User: The target is a quercetin dioxygenase-like cupin family protein from Inhella.

Target sequence: MITNANQSSWALQTRQVVNHRVHQAQTLAVQSGRLWLTGAGRLDAPAQDFVLERGQTLRLEPGQSVLIEALQPSDFLLAESL

Starting antibody Fv, numbered sequentially along each chain: VH: EVKLVESGGGLVKPGGSLKLSCAASGFTFSDYEMSWVRQTADKRLEWVASILTTGYINYSGSVKGRFTISRDIARNILYLQMSSLRSEDTAMYYCARFKNPFSGEVHWGQGTLVTVSS VL: DVVVTQTPLSLPVSLGDQASISCRSSEVPKNENIENPREWYLQKPGQSPKLLIYKTSFRAPGVPDRFSGSGSGTDFTLKISRVEAEDLGVYYCFDSSHDTLKFGGGTKLEIK

The predicted pose of the binder on its target:
Amino acid sequence: MITNANQSSWALQTRQVVNHRVHQAQTLAVQSGRLWLTGAGRLDAPAQDFVLERGQTLRLEPGQSVLIEALQPSDFLLAESL
Amino acid sequence: EVKLVESGGGLVKPGGSLKLSCAASGFTFSDYEMSWVRQTADKRLEWVASILTTGYINYSGSVKGRFTISRDIARNILYLQMSSLRSEDTAMYYCARFKNPFSGEVHWGQGTLVTVSS
Amino acid sequence: DVVVTQTPLSLPVSLGDQASISCRSSEVPKNENIENPREWYLQKPGQSPKLLIYKTSFRAPGVPDRFSGSGSGTDFTLKISRVEAEDLGVYYCFDSSHDTLKFGGGTKLEIK
Repeated sequence: MITNANQSSWALQTRQVVNHRVHQAQTLAVQSGRLWLTGAGRLDAPAQDFVLERGQTLRLEPGQSVLIEALQPSDFLLAESL
Repeated sequence: EVKLVESGGGLVKPGGSLKLSCAASGFTFSDYEMSWVRQTADKRLEWVASILTTGYINYSGSVKGRFTISRDIARNILYLQMSSLRSEDTAMYYCARFKNPFSGEVHWGQGTLVTVSS
Repeated sequence: DVVVTQTPLSLPVSLGDQASISCRSSEVPKNENIENPREWYLQKPGQSPKLLIYKTSFRAPGVPDRFSGSGSGTDFTLKISRVEAEDLGVYYCFDSSHDTLKFGGGTKLEIK
């Protein structure tokens, strides 16, 4: 079986931020370091915030925009999850 | 409840030294970036120094080589050792817990005043 | 050396006015996908600064939706759609990056 994985790897220094727009369902996987992810909030609720460390993953849905900030030097993978 | 209480400010002559303390409670101290920020009489804010969760330390260019940030994780105390003080170091010094990644909140203490004057 | 320029320095308003405050960082992002996070703080008289906006456009908990932040690259803006009395004070932008943490010079929002 051939799995078509369209993926990218990222390396961020501390405090660097990636503004990532999700076009297809993806999984973010932390290879090293610590990331702070912030998505859009609601009118009556704070923005969604997640902290991910090595070995943790987060599913990202199409249409989302997330800001991915490194709290320390970090490597992570964005991979399509179909 | 998060509390940050600064102490150790006072009047000191140019060239003198002073050690500031920040007693922290209500959170696990080692989980957060801790910083010193100062505010001069004209209300300008200046970042002074930070110590990150990893122990990495960074200083503003204006204090590098004269100030030392440190922490006692067991007692939840942040320190700022100031030496070779100058009149431009006169300010209200705030201790701050930066960037709560779960809520975006930043907490500041009430400050301790340092006056460097003849 | 990063310089953060904040304008205006004083912003007199009537209650209910719209207000806009701008900051410009001298540092250009090094990669098109990597940004420097921007924050906005309000300091009311006799108080410590309080976070309004983080990561350029996200409101801190309890901040009313009349506050909005925007920007990209070197230019960042805070807008208040209808100024209320509790909004008066001095506003600061904050450019936090890997090697540079700088506040803007402040904007005093005050009654005409």

Every effect on binding described here comes from structures predicted by a model, not from laboratory tests.

The first variant has heavy N100→K and light E35→I. Heavy N100 grazes target W36, and light E35 pairs backbones with target V17. Claim: this variant binds better than the start. Agree or disagree?

Expert: Agree, it is predicted to bind better and becomes the reference. Heavy K100 rests against W36. Light I35 keeps the backbone pairing and adds contact with target V17, N19 and L67, while light F58 loses target A47 and L67. Isoleucine plausibly suits this largely nonpolar patch, though either edit could be responsible.

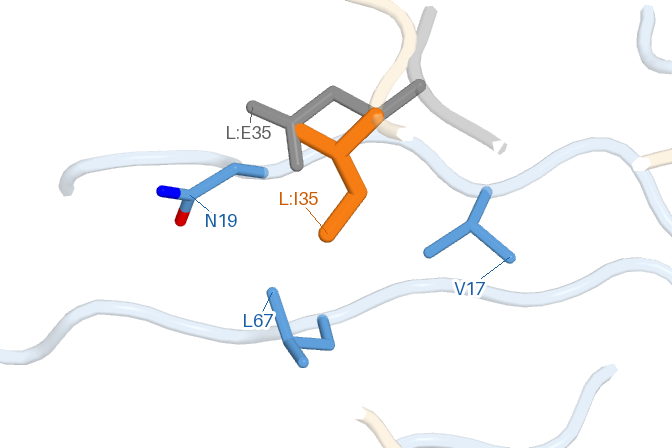
Light E35→I beside target V17, N19 and L67, with the old side chain gray, the new one orange and the target blue. The close-ups each come from a single predicted structure, whose polar contacts are dashed; the description keeps to bonds found in a majority of the models.

User: Next come heavy F102→P, which touches target D49, and light F58→Y, which lies on target T38 and G39. Do they sacrifice binding strength?

Expert: No, predicted strength improves, and both join the reference. Light Y58 keeps those contacts. Heavy P102 stays on D49 and adds a backbone hydrogen bond to target W36. Proline may steady CDR-H3, but its share is not isolated.

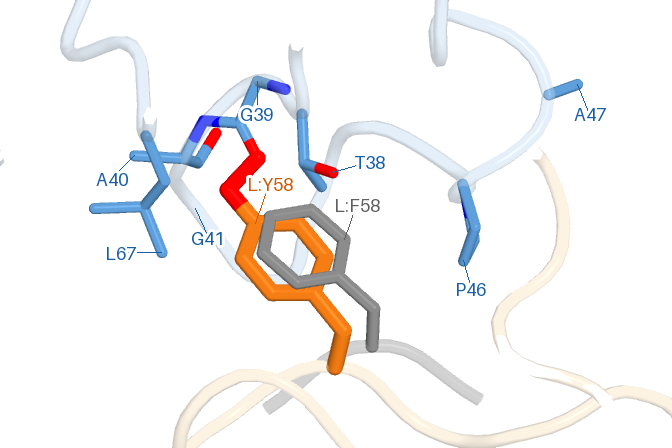
Light F58→Y near target T38 and G39.

User: Does light Y58→R, replacing that ring on target T38 and G39, raise, lower or preserve binding?

Expert: It lowers predicted binding. Arginine keeps T38 and hydrogen-bonds to the G39 backbone, and light K55 gains a salt bridge to target E69. A ring probably covers this surface better than a flexible, charged chain.

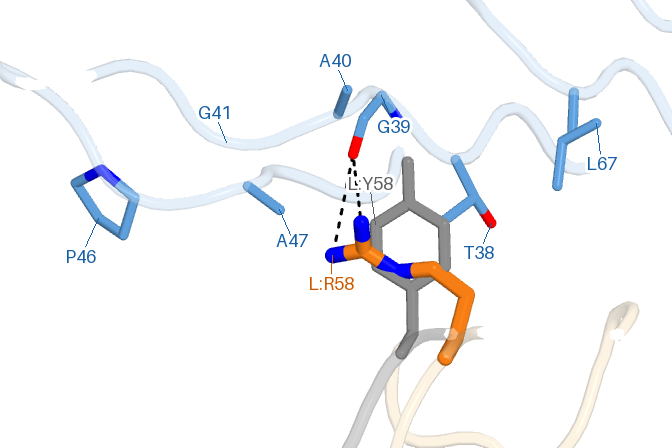
Light Y58→R near target T38 and G39.

User: Light framework residue Y54 touches target W36 and hydrogen-bonds to target D49, while light Y58 covers target T38 and G39. Do light Y54→K and Y58→F leave binding better or worse?

Expert: Neither; predicted binding is about equal, so the reference stays. Light K54 keeps W36 and forms a salt bridge with D49, light F58 also reaches target A40, A47 and L67, and light K55 pairs with target E69. Both edits may be tolerated, or they may offset each other.

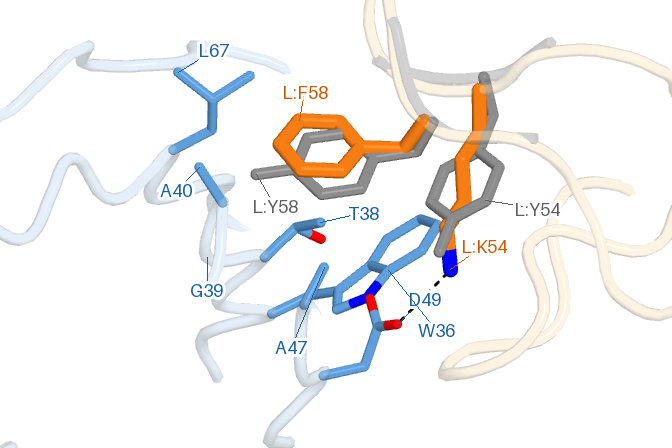
Light Y54→K and Y58→F near target W36, T38, G39 and D49.

User: Heavy S103 brushes target W36. Light K55 contacts target W36, T38, L67 and E69, hydrogen-bonding to T38 and the W36 backbone. Could heavy S103→N with light K55→Q boost affinity?

Expert: No, predicted affinity falls sharply, and no reliable complex emerges. Losing the well-connected lysine is the likelier cause, since glutamine is shorter and uncharged.

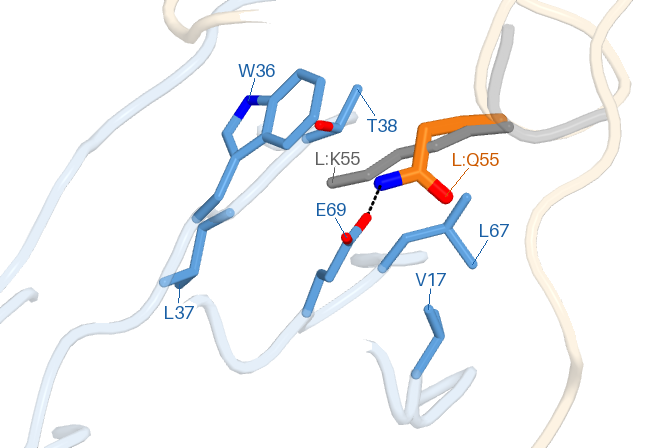
Light K55→Q near target W36, T38, L67 and E69.

User: Evaluate light K55→N, at that same site, with light S97→V, where serine skims target R15: better, worse or equivalent?

Expert: A much worse binder in prediction, with no dependable placement. Asparagine probably cannot reach the lysine's partners, although valine may contribute.

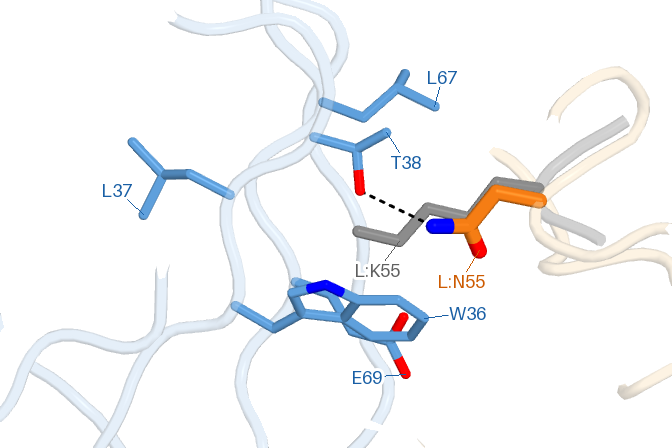
Light K55→N near target W36, T38, L67 and E69.

User: Heavy P102 touches target D49 and bonds through its backbone to target W36, and light L101 leans on target R15. Claim: heavy P102→W with light L101→G beats the reference. Agree or disagree?

Expert: Disagree; it is predicted to bind far worse, without a clear binding mode. Tryptophan may crowd the site, while glycine removes the side chain that meets R15.

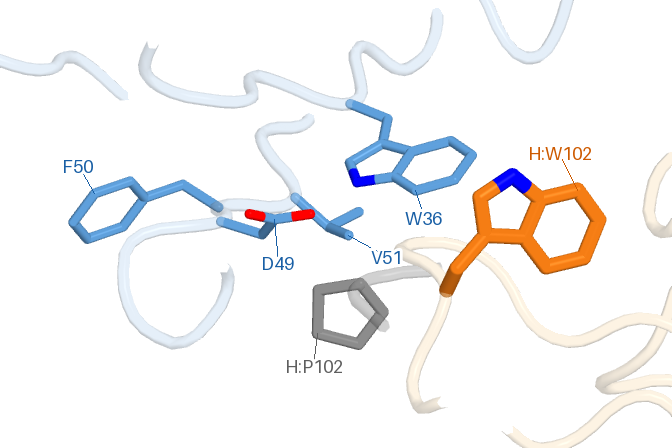
Heavy P102→W, overlaid on the earlier pose, near target W36, D49 and V51.

User: Does light L101→F alone, changing the leucine against target R15, sacrifice strength?

Expert: Yes, the predicted loss is large, and the docking becomes uncertain. This lone edit suggests that the space beside R15 suits leucine's size and shape better than a rigid ring.

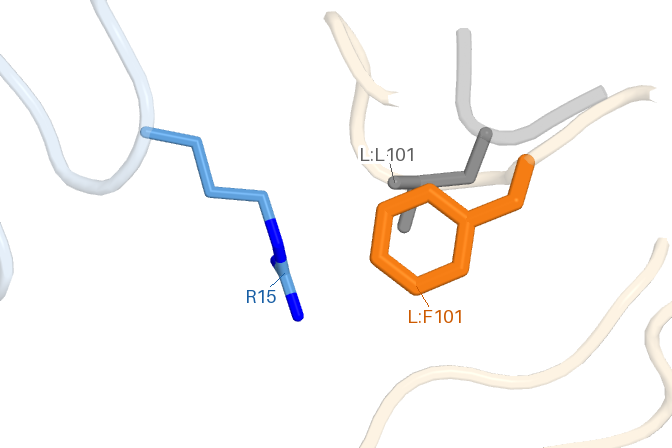
Light L101→F beside target R15.

User: Now light L101→F, again at target R15, comes with light Y54→H, where tyrosine meets target W36 and D49. Is binding raised, lowered or preserved?

Expert: It is lowered greatly in prediction, with no trustworthy pose. Light L101→F does that by itself, so little can be said about histidine.

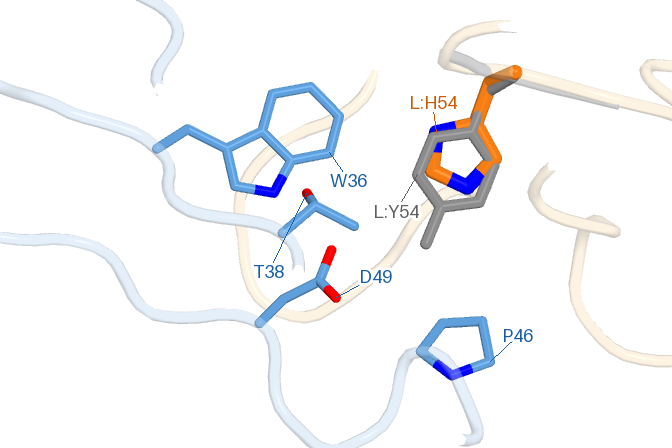
Light Y54→H, overlaid on the earlier pose, near target W36 and D49.

User: Light I35 pairs backbones with target V17 and nestles against target V17, N19 and L67. Does light I35→Q leave binding better or worse?

Expert: Far worse, by prediction, and the complex is poorly defined. Glutamine could still pair backbones, so the likely loss is isoleucine's compact, nonpolar fit.

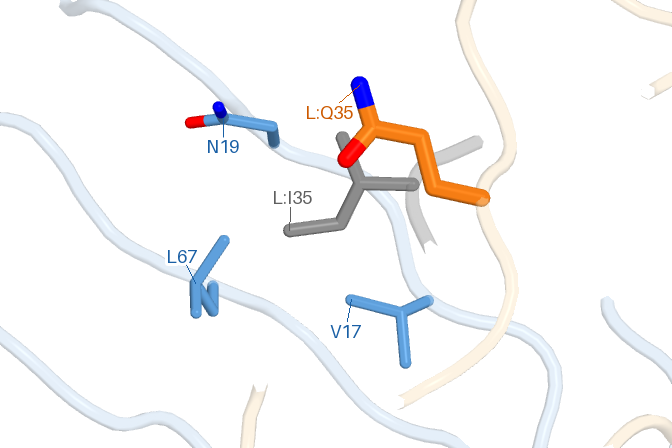
Light I35→Q near target V17, N19 and L67.

User: Heavy K99 lies against target W36 and forms a salt bridge with target E69. Could heavy K99→T, with light Y58→F at target T38 and G39, boost binding?

Expert: No, it is expected to reduce binding. Heavy T99 only grazes target L71. Light F58 spreads onto target A40, A47 and L67, but heavy P102 loses target D49 and light H98 loses target Q13. Since light F58 also appears in a variant that holds level, the missing lysine is the stronger suspect.

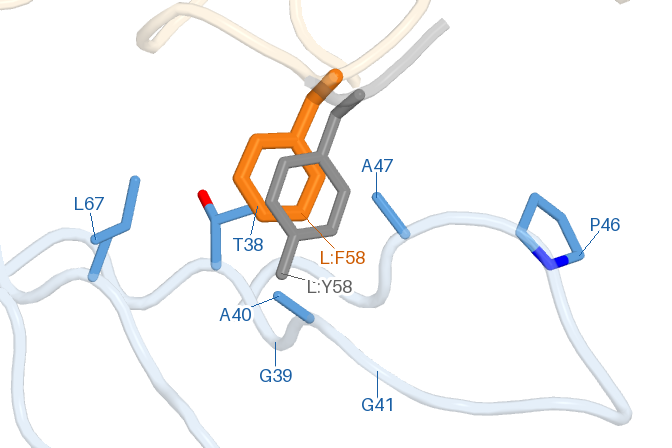
Light Y58→F near target T38, G39, A40, A47 and L67.

User: Heavy S50 is at the fringe of target R15, and heavy P101 sits on target W36 and L71. How do you rate heavy S50→D with P101→L?

Expert: A worse binder, as modelled. Heavy D50 gains a salt bridge to R15, but heavy L101 hardly meets W36, and heavy T54 leaves target Q72. The new charge pair apparently cannot make up for proline's close fit.

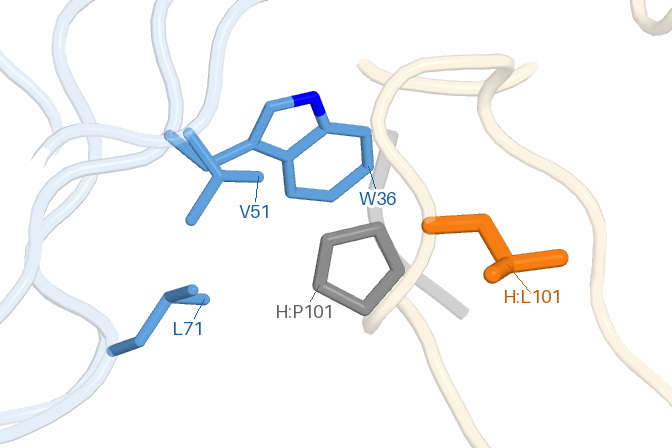
Heavy P101→L near target W36, V51 and L71.

User: Light K55 engages target W36, T38, L67 and E69, and light S97 skims target R15. Claim: light K55→Y with S97→Y is an improvement. Agree or disagree?

Expert: Disagree; predicted binding is worse. Light Y55 touches L67 and hydrogen-bonds to E69, while light Y97 finds no consistent partner. The antibody shifts, gaining heavy-chain contacts with target R15, R34 and L71, but light Y54 loses target W36 and D49. Tyrosine seems an incomplete substitute for lysine.

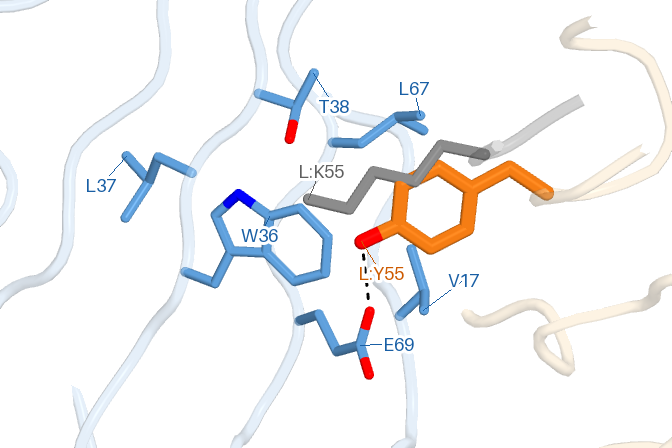
Light K55→Y near target W36, T38, L67 and E69.

User: Light I35 meets target V17, N19 and L67, and light P37 also rests on V17. Do light I35→F and P37→D sacrifice strength?

Expert: Yes, predicted strength drops steeply, leaving no credible pose. The ring may be too bulky, or aspartate's charge may sit badly beside a valine.

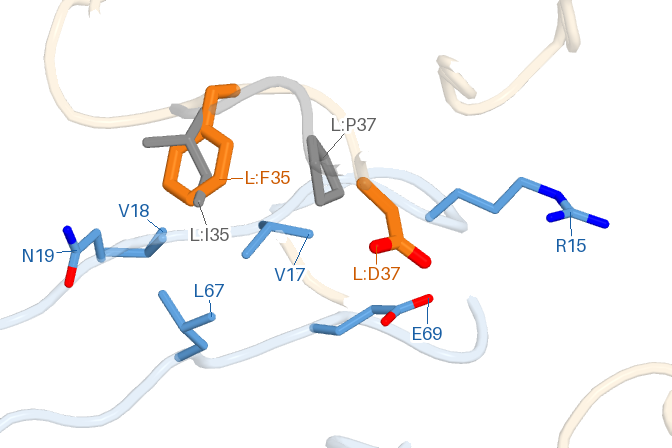
Light I35→F and P37→D near target V17, N19 and L67.

User: Heavy E33 forms a salt bridge with target R15, and heavy P101 contacts target W36 and L71. Do heavy E33→F and P101→F raise, lower or preserve binding?

Expert: They lower it greatly in prediction, and no arrangement is convincing. One edit removes a charge pair and the other puts bulk in proline's place, so either could explain it.

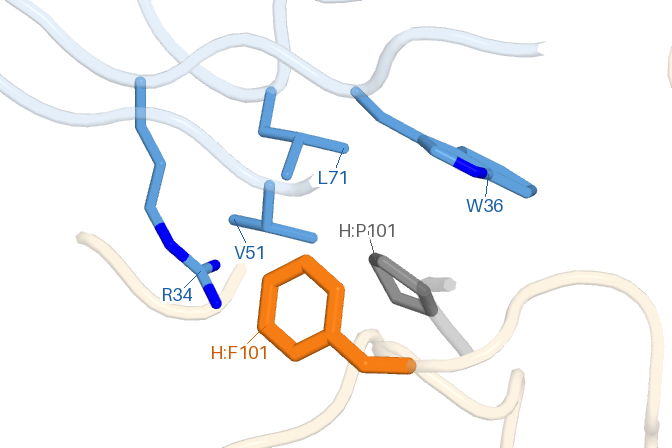
Heavy P101→F, overlaid on the earlier pose, near target W36, V51 and L71.

User: Heavy L52 touches target T14, and light K55 holds target W36, T38, L67 and E69. Is binding better or worse with heavy L52→T and light K55→V?

Expert: Much worse, as computed, with the placement unresolved. Valine lacks lysine's reach and hydrogen-bonding tip, a plausible cause, though threonine may also matter.

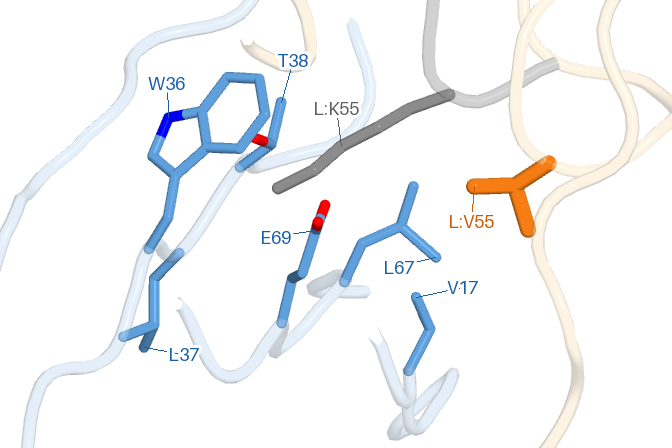
Light K55→V near target W36, T38, L67 and E69.

User: Could light P37→T, changing the CDR-L1 proline on target V17, boost affinity?

Expert: Yes, predicted affinity rises greatly, and this becomes the reference. Threonine still rests on V17, so its own contact does not explain the gain. Light I34 now meets target Q16, and the backbones of heavy D31 and light H98 hydrogen-bond to target R34 and R15 respectively. Contacts with target Q13 and Q72 go, as does light N33's backbone pairing with target N19. Threonine may let the loop settle differently.

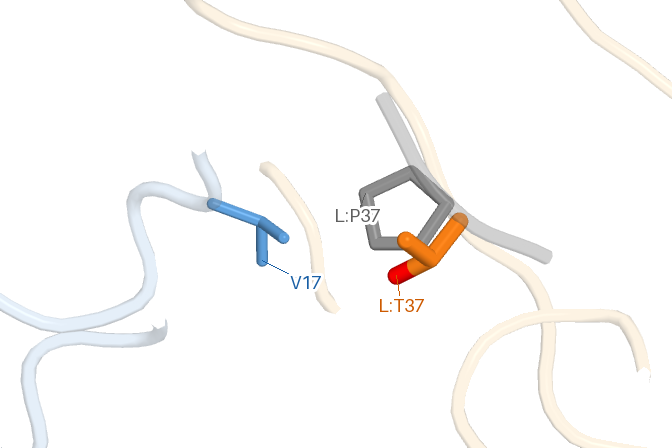
Light P37→T beside target V17.

User: Evaluate light T37→V, on target V17, with light K55→L, where lysine contacts target W36, T38, L67 and E69.

Expert: A far worse binder in prediction, with no well-defined complex. Leucine cannot make lysine's hydrogen bonds, which is the likelier problem, but valine's loss of the threonine hydroxyl could also count.

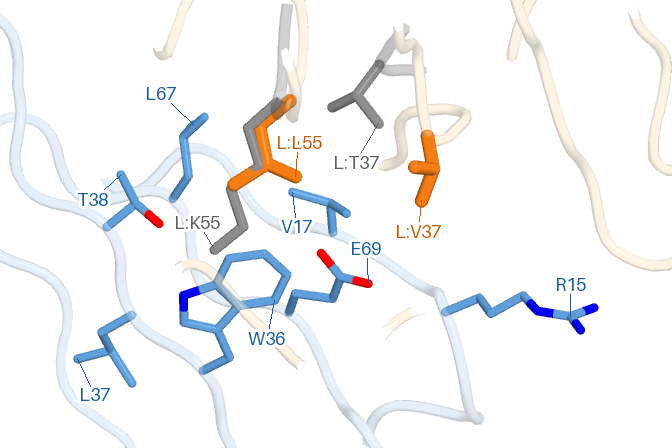
Light T37→V and K55→L, overlaid on the earlier pose, near target V17, W36, T38 and E69.

User: Which design is best overall, and what does this target want?

Expert: The best carries heavy N100→K and F102→P with light E35→I, P37→T and F58→Y. It is predicted to bind far better than the start, with moderate confidence in the interface.

Its sequence is: VH: EVKLVESGGGLVKPGGSLKLSCAASGFTFSDYEMSWVRQTADKRLEWVASILTTGYINYSGSVKGRFTISRDIARNILYLQMSSLRSEDTAMYYCARFKKPPSGEVHWGQGTLVTVSS VL: DVVVTQTPLSLPVSLGDQASISCRSSEVPKNENIINTREWYLQKPGQSPKLLIYKTSYRAPGVPDRFSGSGSGTDFTLKISRVEAEDLGVYYCFDSSHDTLKFGGGTKLEIK

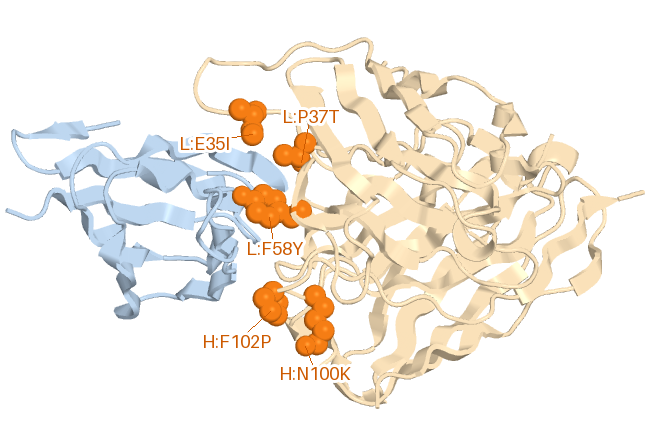
The final complex, with the target pale blue, the binder pale orange and side chains that differ from the start as orange spheres.

Around target W36 and E69, the predictions favor long, positively charged lysines at light 55 and heavy 99, with compact prolines at heavy 101 and 102. Every variant lacking light K55 fares worse, though each carries a second edit. Along target V17 they favor nonpolar isoleucine at light 35 and threonine at light 37, the clearest single gain. Target R15 is met by acidic heavy E33 and aliphatic light L101. Target T38 and G39 suit an aromatic ring at light 58, and target D49 a hydrogen-bond donor such as tyrosine at light 54.

The predictions disfavor glutamine at light 35, arginine at light 58 and phenylalanine at light 101, and, less certainly, larger residues replacing the CDR-H3 prolines. They do not reward an added salt bridge that comes at the expense of an existing close fit.